# Fitting an antibody to an RNase H domain

The site on this RNase H type-1 domain-containing protein, from unclassified Candidatus Omnitrophota, posed a problem of mixed chemistry. Aromatic and aliphatic side chains lay among lysines and acids, so a binder had to cover nonpolar surface without leaving buried charges unpaired.

Target sequence: MIKVFIDGASGGNPGKAGIGYLIYKGEDLIKKRSFYLGITTNNFAEYMALIFSLIEVLNLKEETCCVYSDSELLCEQINGNYKVRNKNLYPLYILSKHLISFFKQFKINYISRDKNKEADRLAKGIIKDRG

Starting antibody Fv: VH: QVQLVQSGAEVKKPGSSVKVSCKASGYDLPILSISWVRQAPGQGLEYLGIIDFVFGETNYNEKFKGRVTITADKSTSTAYMELSSLRSEDTAVYYCARLTRLIGGGGEDEGVWGQGTMVTVSS VL: DVVMTQSPLSLPVTLGQPASISCRSSQSLVNSYGITNLYWFQQRPGQSPRRLIYEVSNRDSGVPDRFSGSGSGTDFTLKISRVEAEDVGVYYCMQSLNDQYTFGQGTKLEIK

This is the structural model for those sequences.
Amino acid sequence: MIKVFIDGASGGNPGKAGIGYLIYKGEDLIKKRSFYLGITTNNFAEYMALIFSLIEVLNLKEETCCVYSDSELLCEQINGNYKVRNKNLYPLYILSKHLISFFKQFKINYISRDKNKEADRLAKGIIKDRG
Amino acid sequence: QVQLVQSGAEVKKPGSSVKVSCKASGYDLPILSISWVRQAPGQGLEYLGIIDFVFGETNYNEKFKGRVTITADKSTSTAYMELSSLRSEDTAVYYCARLTRLIGGGGEDEGVWGQGTMVTVSS
Amino acid sequence: DVVMTQSPLSLPVTLGQPASISCRSSQSLVNSYGITNLYWFQQRPGQSPRRLIYEVSNRDSGVPDRFSGSGSGTDFTLKISRVEAEDVGVYYCMQSLNDQYTFGQGTKLEIK
């Protein structure tokens, strides 16, 4: 099973933004990535963290994927409990659902921020490197 | 406060099976994986296998493959280990535990062990 | 199969003196991302084990700073700078590569 911890961060809303994610196979860390996004919003960055990580996981040829996020909005929108009304987020939501459809089993789980520290550090770290 | 609480001691005859439970509390179940370890009297630690609570995927020690079955029940936050075709050398204390740490899964993944379950196999 | 070999198996120590436990693996414990999958556990008499050290050198919460871990590749050490009475017990190293965990034989620490 693939486990992914994701985070998106922005220095303002909008502001300098970055993403971070960690990919585990079982309990083994196998990848750690961060990317600078330019100027965008927190919610946009959270969606991009999901999208970038899903693309990378698809290259691993694993059939099951579990994502952990500290964004309630992202988790609830992907799970279908919240509507996506923001026109800037809706294409990202559609792309995310499309990428998810390639897995035999997928789950996204909301976790507290204090349980997502390394993904947060990666996202914030790439922002600092560009500042 | 995280905790792993196991079922009580068991006395079994050779050739039978035993099923030990491990109730988890204080954990985020979607992150949780539980390992099983045994310790024969006066002996060291021996790994049996691991299960996750999301999809119930398992990985077994090859030595026990075919005799050990590990399952999880999300609704009760409980993992189970069943060992079949018991022999006298299976007499041991059986533990459920968090052995490893997921760095991205949060600040503290406390390495908590259950209290242990004594299984005695005797004629 | 990754074999974990501890030495010594029995370690009598005078209170207040340092202690050192060696652990060697039959192959490198470094995964493809550079994480070294080596852990240390303590089992006090009559108790369940507890984790002391994760990933070679990181102490778990509540573990006294007199405990330290070091090493790389295949050769690892647990040190106790000043042994206290509550440190009596058996110490185990463990590797976790590919979810196929193996333990060392254990080192019994005793007060002389």
């Amino acid at each position: 099973m693939i486990k992914v911890f994701i985070d998106g961060a922005s220095g303002g809303n909008p502001g300098k933004a970055g993403i971070g994610y960690l990919i585990y196979k079982g309990e083994d860390l196998i990848k750690k990535r961060s990317f600078y996004l330019g100027i965008t919003t927190n919610n946009f960055a959270e969606y991009m963290a999901l999208i970038f990580s899903l693309i990378e996981v698809l290259n691993l040829k694993e059939e099951t994927c579990c994502v952990y996020s500290d964004s309630e909005l992202l988790c609830e929108q992907i799970n279908g409990n919240y509507k996506v009304r923001n026109k800037n987020l809706y294409p990202l939501y559609i792309l995310s659902k499309h990428l998810i459809s390639f897995f035999k089993q997928f789950k996204i789980n909301y976790i507290s921020r204090d349980k997502n520290k390394e993904a947060d550090r990666l996202a914030k770290g790439i922002i600092k490197d560009r500042g | 406060q995280v905790q792993l609480v196991q079922s009580g001691a068991e006395v079994k005859k050779p050739g039978s099976s035993v099923k030990v439970s491990c109730k988890a509390s204080g954990y985020d179940l979607p992150i949780l994986s539980i390992s099983w370890v045994r310790q024969a009297p006066g002996q060291g630690l021996e790994y049996l296998g691991i299960i996750d609570f999301v999809f119930g995927e398992t990985n077994y020690n090859e030595k026990f493959k075919g005799r050990v079955t590990i399952t999880a029940d999300k609704s009760t936050s409980t993992a189970y280990m069943e060992l079949s075709s018991l022999r006298s050398e299976d007499t041991a204390v059986y533990y459920c535990a968090r052995l490893t740490r997921l760095i991205g899964g949060g600040g503290e993944d406390e390495g908590v062990w259950g209290q242990g379950t004594m299984v005695t196999v005797s004629s | 199969d990754v074999v974990m070999t501890q030495s010594p198996l029995s370690l009598p120590v005078t209170l207040g003196q340092p202690a050192s436990i060696s652990c060697r693996s039959s192959q490198s414990l470094v995964n493809s991302y550079g994480i070294t999958n080596l852990y240390w556990f303590q089992q006090r008499p009559g108790q369940s084990p507890r984790r002391l050290i994760y990933e070679v050198s990181n102490r778990d919460s509540g573990v006294p700073d007199r405990f330290s871990g070091s090493g790389s590749g295949t050769d690892f050490t647990l040190k106790i700078s000043r042994v206290e009475a509550e440190d009596v017990g058996v110490y185990y190293c463990m590797q976790s590569l590919n979810d196929q965990y193996t333990f060392g034989q254990g080192t019994k620490l005793e007060i002389k």

The structures and outcomes here are a model's predictions, plausible but untested by experiment. Binder residues carry H: or L: for the heavy or light chain and are numbered sequentially along each; residues without a prefix are the target's. Each round started from the working design, the best so far, and was compared with it.

## Round 1: glutamate in place of H:Asp52, methionine in place of H:Leu102

H:Asp52 in CDR-H2 rested against Met1, while H:Leu102 in CDR-H3 lay on Phe5, Tyr24 and Glu27. With both replaced, the antibody was predicted to bind better, and it became the working design.

H:Glu52 still touched Met1. H:Met102 kept the leucine's partners and added Lys3, and H:Ile31 now met Phe5. The longer, flexible methionine may have fitted this surface more closely, although its effect was not separated from the glutamate's.

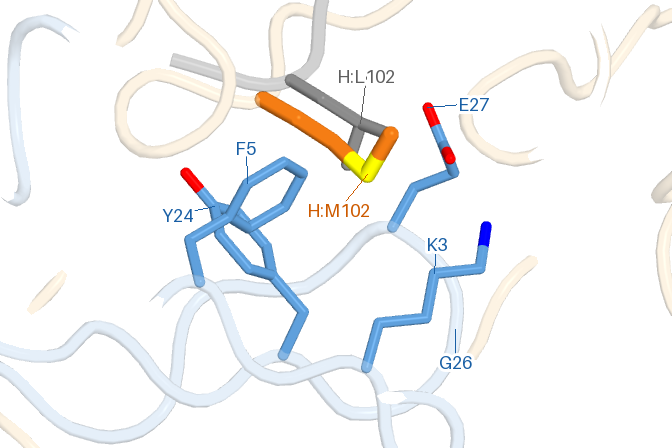
Methionine (orange) in place of H:Leu102 (gray), with target residues including Lys3, Phe5, Tyr24 and Glu27 in blue. Throughout, dashed lines are the polar contacts of just the one model drawn; a bond that most other predictions lack is treated as absent in the text.

## Round 2: leucine in place of H:Phe55, proline in place of L:Tyr33

H:Phe55 in CDR-H2 covered Met1, Thr64, Gln105 and Phe106, and L:Tyr33 in CDR-L1 ran along Ile30, Lys31 and Lys32. The predicted effect was strongly negative, and the pair was dropped.

The model could not place this antibody reliably, so its contacts were unknown. Lost aromatic surface or a loop distorted by proline could have been responsible.

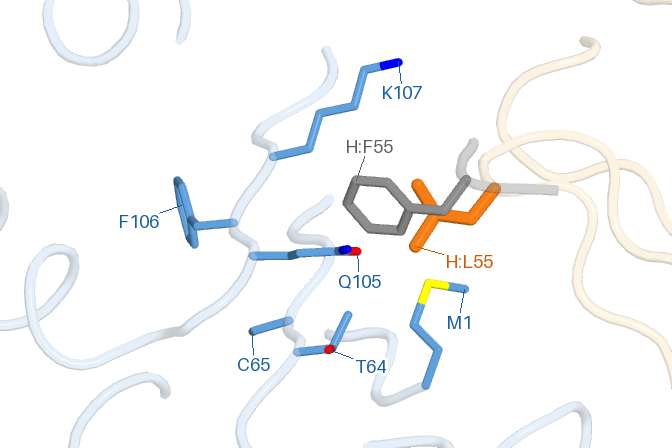
Leucine in place of H:Phe55, with target Met1, Thr64, Gln105 and Phe106.

## Round 3: leucine in place of H:Ile103, glutamate in place of L:Tyr33

H:Ile103 in CDR-H3 touched Glu118 and hydrogen-bonded through its backbone to Tyr24; L:Tyr33 lay against Ile30, Lys31 and Lys32. Together the replacements were predicted to be harmless but no help, and the working design stood.

H:Leu103 kept the backbone bond but lost Glu118, and L:Glu33 retained Ile30 and Lys31. An aromatic ring thus seemed dispensable at L:33.

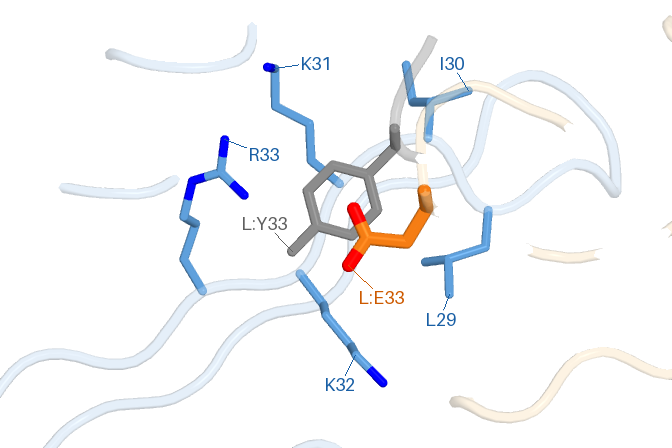
Glutamate in place of L:Tyr33, beside the target stretch from Leu29 to Arg33.

## Round 4: tyrosine in place of H:Arg98, glutamate in place of L:Asn31

H:Arg98 in CDR-H3 formed a salt bridge with Glu27. L:Asn31 in CDR-L1 hydrogen-bonded to Asp28 and the Leu29 backbone. By the model, the variant was far less likely to bind, and it was set aside.

No dependable binding geometry emerged. Removing a positive charge and adding a negative one beside two target acids probably made a poor match, but the blame could not be divided.

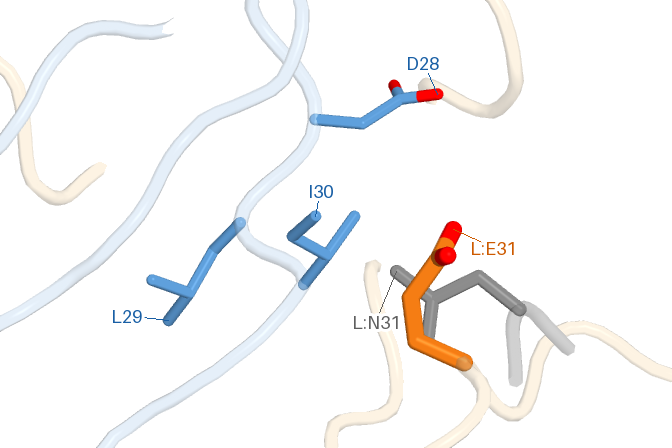
Glutamate in place of L:Asn31, with target Asp28, Leu29 and Ile30.

## Round 5: threonine in place of H:Phe55

The ring lying over Met1, Thr64, Gln105 and Phe106 was now replaced on its own. This antibody was predicted to bind far worse, so phenylalanine stayed.

Its position on the target was again uncertain. Small, polar threonine presumably could not supply the broad nonpolar face that had spanned those residues.

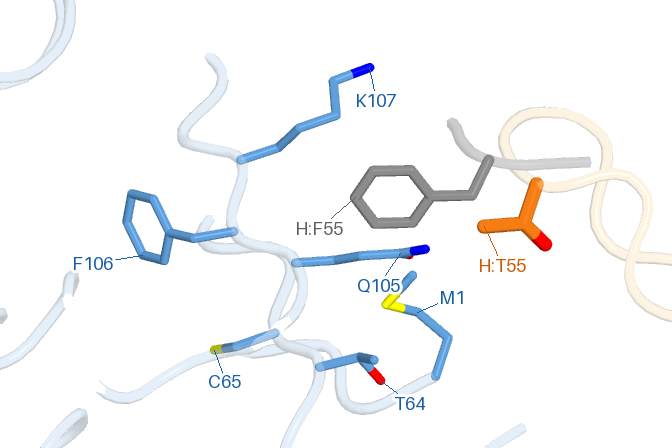
Threonine in place of H:Phe55, with target Met1, Thr64, Gln105 and Phe106.

## Round 6: valine in place of H:Thr100

H:Thr100 in CDR-H3 hydrogen-bonded to Glu27. The replacement was predicted to be harmful and was not kept.

Valine touched Glu27 without bonding to it. Since valine has nearly threonine's shape, with a methyl for the hydroxyl, the likely cost was covering a carboxylate while taking away its hydrogen-bond donor.

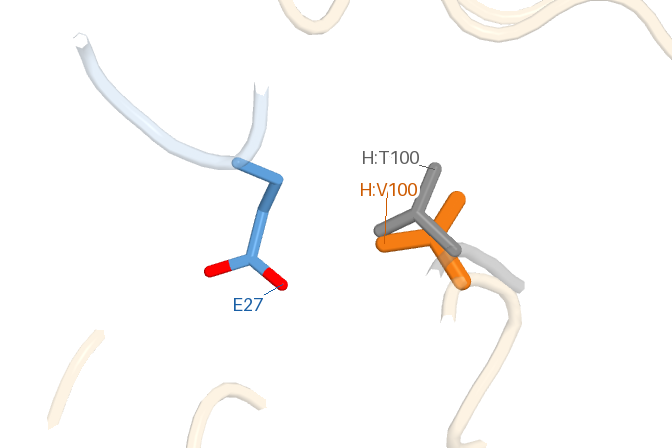
Valine in place of H:Thr100, beside target Glu27.

## Round 7: histidine in place of L:Asn37

L:Asn37 in CDR-L1 made a hydrogen bond to Asp28. The predicted effect of histidine was about neutral, and asparagine remained.

Histidine preserved the bond and also leaned against Asp28. Either side chain could apparently serve as the acid's partner.

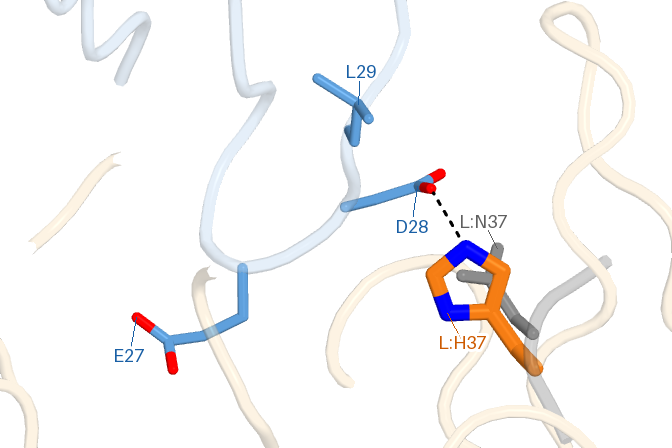
Histidine in place of L:Asn37, with target Glu27, Asp28 and Leu29.

## Round 8: threonine in place of H:Glu57

H:Glu57 in CDR-H2 only grazed Met1, Thr64 and Gln105. Threonine was predicted to be helpful and entered the working design.

H:Thr57 settled against Met1, while a backbone bond between H:Gly106 and Lys115 disappeared. A compact, uncharged side chain may have suited the methionine better than a long acid that contributed little contact.

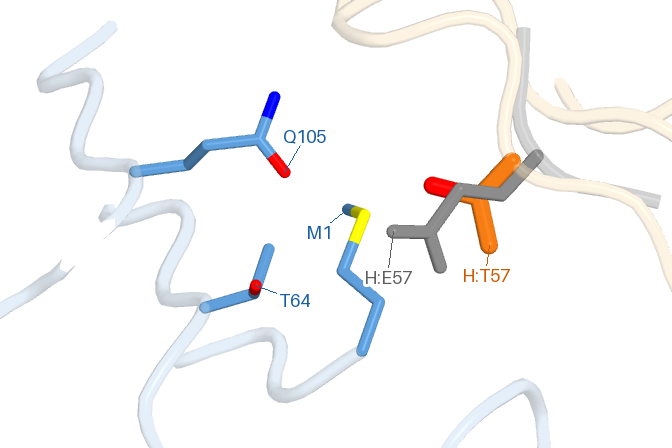
Threonine in place of H:Glu57, with target Met1, Thr64 and Gln105.

## Round 9: alanine in place of H:Gly104, isoleucine in place of L:Tyr33

H:Gly104 in CDR-H3 bonded through its backbone to Tyr24, and L:Tyr33 at this point touched Ile30 and Lys31. The model made this variant more likely to bind, and both replacements were carried forward.

H:Ala104 kept the bond and gained contact with Phe5 and Tyr24, while L:Ile33 added Leu29. New hydrogen bonds linked the backbones of H:Gly105 and Lys115, and joined L:Ser32 to the Ile30 backbone. Closer nonpolar packing was a plausible cause, though neither replacement was tested alone.

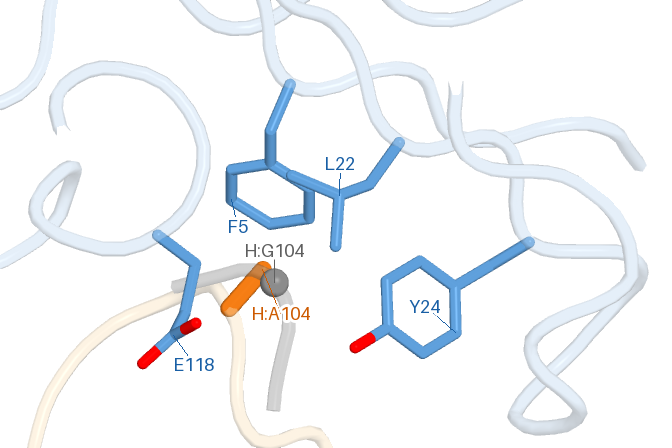
Alanine in place of H:Gly104, with target Phe5, Leu22, Tyr24 and Glu118.

## Round 10: asparagine in place of H:Arg98, isoleucine in place of L:Ser32

H:Arg98 paired with Glu27, and L:Ser32 bonded to the Ile30 backbone. The replacements were predicted to be very harmful and were discarded.

Neither new residue held a steady contact with the target, and the bond between H:Gly105 and Lys115 was lost too. Asparagine lacks arginine's reach and charge, and isoleucine lacks serine's hydroxyl, so either could have contributed.

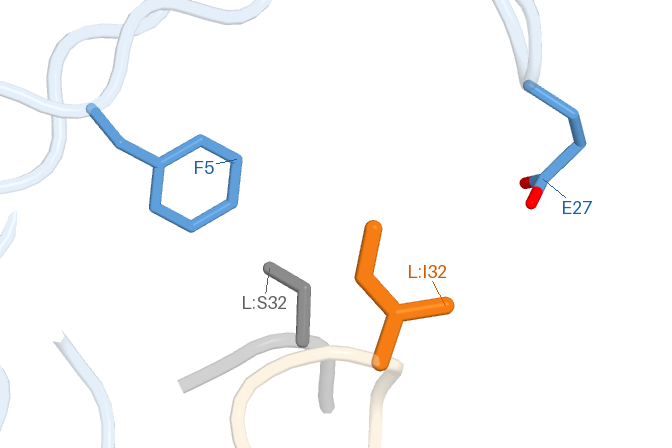
Isoleucine in place of L:Ser32, with the earlier binder superimposed on the new pose and target Phe5 and Glu27 drawn.

## Round 11: serine in place of H:Phe55

In the working design, H:Phe55 touched Lys107 as well as Met1, Thr64, Gln105 and Phe106. Serine had a large negative predicted effect and was rejected.

H:Ser55 merely brushed Met1. H:Val54 also came away from Lys107, and H:Pro30 from Asn109, suggesting that the ring had helped seat the surrounding loops.

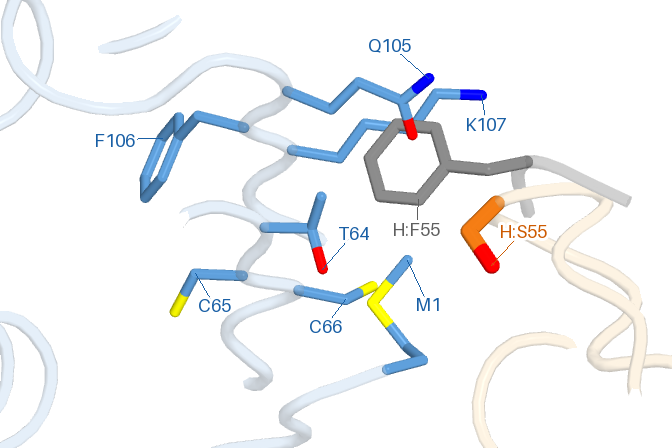
Serine in place of H:Phe55, with target Met1, Thr64, Gln105, Phe106 and Lys107.

## Round 12: leucine in place of H:Gly105, glycine in place of L:Asp99

H:Gly105 in CDR-H3 shared a backbone bond with Lys115, whereas L:Asp99 in CDR-L3 scarcely reached Gly26 and Glu27. The variant was predicted to bind about as well as the working design and was not adopted.

H:Leu105 traded the bond for packing against Phe5 and Lys115, and L:Gly99 made no lasting contact. H:Ile31 gained Lys115, but H:Met102 lost Lys3 and L:Ser32 lost its bond to Ile30. Gains and losses may have cancelled.

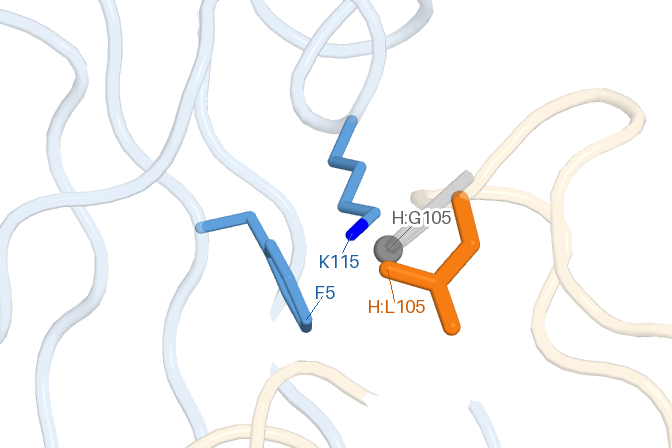
Leucine in place of H:Gly105, with target Phe5 and Lys115.

## Round 13: asparagine in place of H:Ser33, leucine in place of L:Ile33

H:Ser33 in CDR-H1 hydrogen-bonded to Lys3, and L:Ile33 lay along Leu29, Ile30 and Lys31. By the model, the new antibody was less likely to bind, so neither replacement stayed.

H:Asn33 kept the Lys3 bond and also touched and bonded to Glu27; L:Leu33 had the same partners as isoleucine. These contacts did not explain the decline.

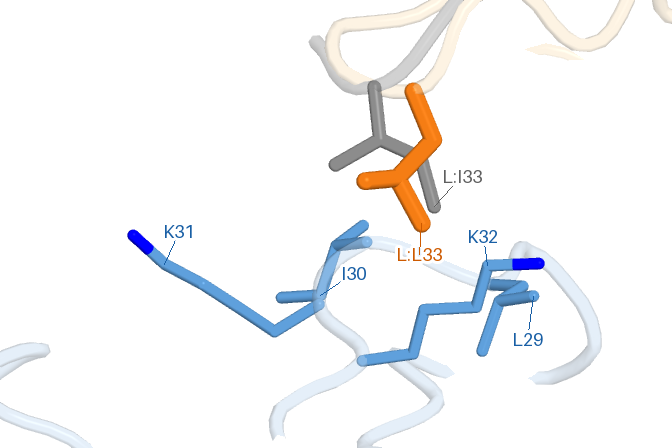
Leucine in place of L:Ile33, with target Leu29, Ile30, Lys31 and Lys32.

## Round 14: histidine in place of L:Asn37

This replacement recurred in the newer working design, where L:Asn37 still bonded to Asp28. It was again predicted to be harmless, with no gain, and was left out.

Histidine bonded to Asp28 and rested on it as before. H:Ile31 gained Lys115, while the bonds from H:Gly105 to Lys115 and from L:Ser32 to Ile30 vanished, which suggested that neither was essential.

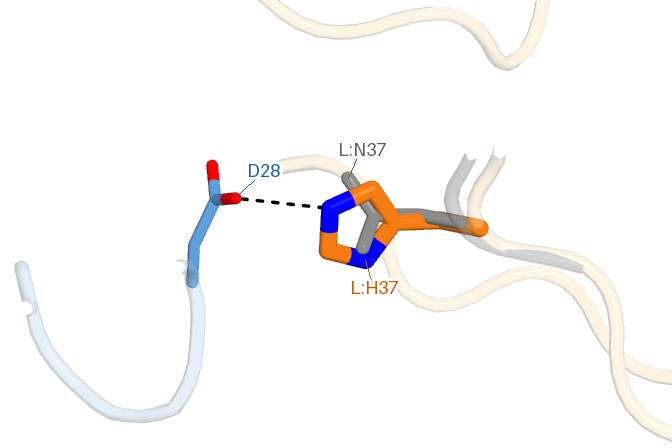
Histidine in place of L:Asn37, beside target Asp28.

## Round 15: histidine in place of H:Arg98

Here the arginine bridging to Glu27 was the only residue changed. The antibody was predicted to bind far worse, and arginine was retained.

H:His98 found no stable partner on the target, and H:Ile31 lost Phe5. Histidine is shorter and mostly uncharged at neutral pH, so the missing salt bridge was the likely cause, consistent with the tyrosine and asparagine variants.

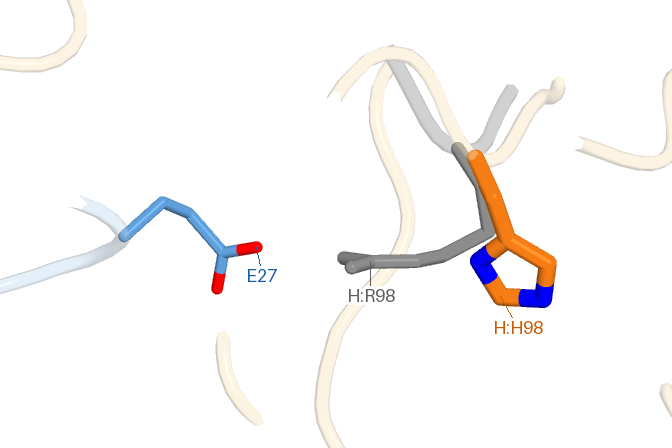
Histidine in place of H:Arg98, with target Glu27.

## The final design

The best design came from round 9 and carried H:Glu52, H:Thr57, H:Met102, H:Ala104 and L:Ile33. It was predicted to bind far better than the starting antibody, and its interface was modelled with confidence.

Final sequence: VH: QVQLVQSGAEVKKPGSSVKVSCKASGYDLPILSISWVRQAPGQGLEYLGIIEFVFGTTNYNEKFKGRVTITADKSTSTAYMELSSLRSEDTAVYYCARLTRMIAGGGEDEGVWGQGTMVTVSS VL: DVVMTQSPLSLPVTLGQPASISCRSSQSLVNSIGITNLYWFQQRPGQSPRRLIYEVSNRDSGVPDRFSGSGSGTDFTLKISRVEAEDVGVYYCMQSLNDQYTFGQGTKLEIK

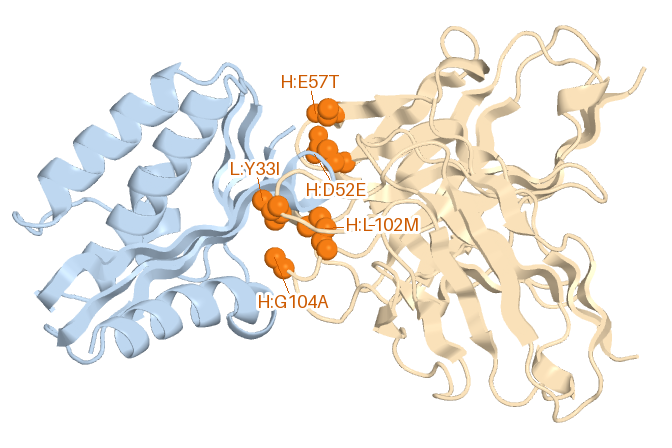
The whole final complex, with the target pale blue, the binder pale orange and the side chains that differ from the start as orange spheres.

## What this target wants from a binder

The predictions most clearly favored a broad aromatic ring at H:55, over the patch around Met1 and Phe106, and a long, positive arginine at H:98, paired with Glu27. They also favored a hydrogen-bond donor for Glu27 at H:100. Beside Asp28, either asparagine or histidine served at L:37.

Around these anchors, the model preferred compact threonine at H:57, methionine at H:102 and alanine at H:104 against Phe5 and Tyr24, and isoleucine at L:33 along Leu29 to Lys31. The last three, like glutamate at H:52, were supported only as members of pairs.

The predictions argued against small polar residues at H:55, loss of the arginine at H:98 and a nonpolar substitute for H:Thr100. Paired rounds also cast doubt on an acid at L:31, isoleucine at L:32 and proline at L:33. Extra contacts alone did not ensure better predicted binding.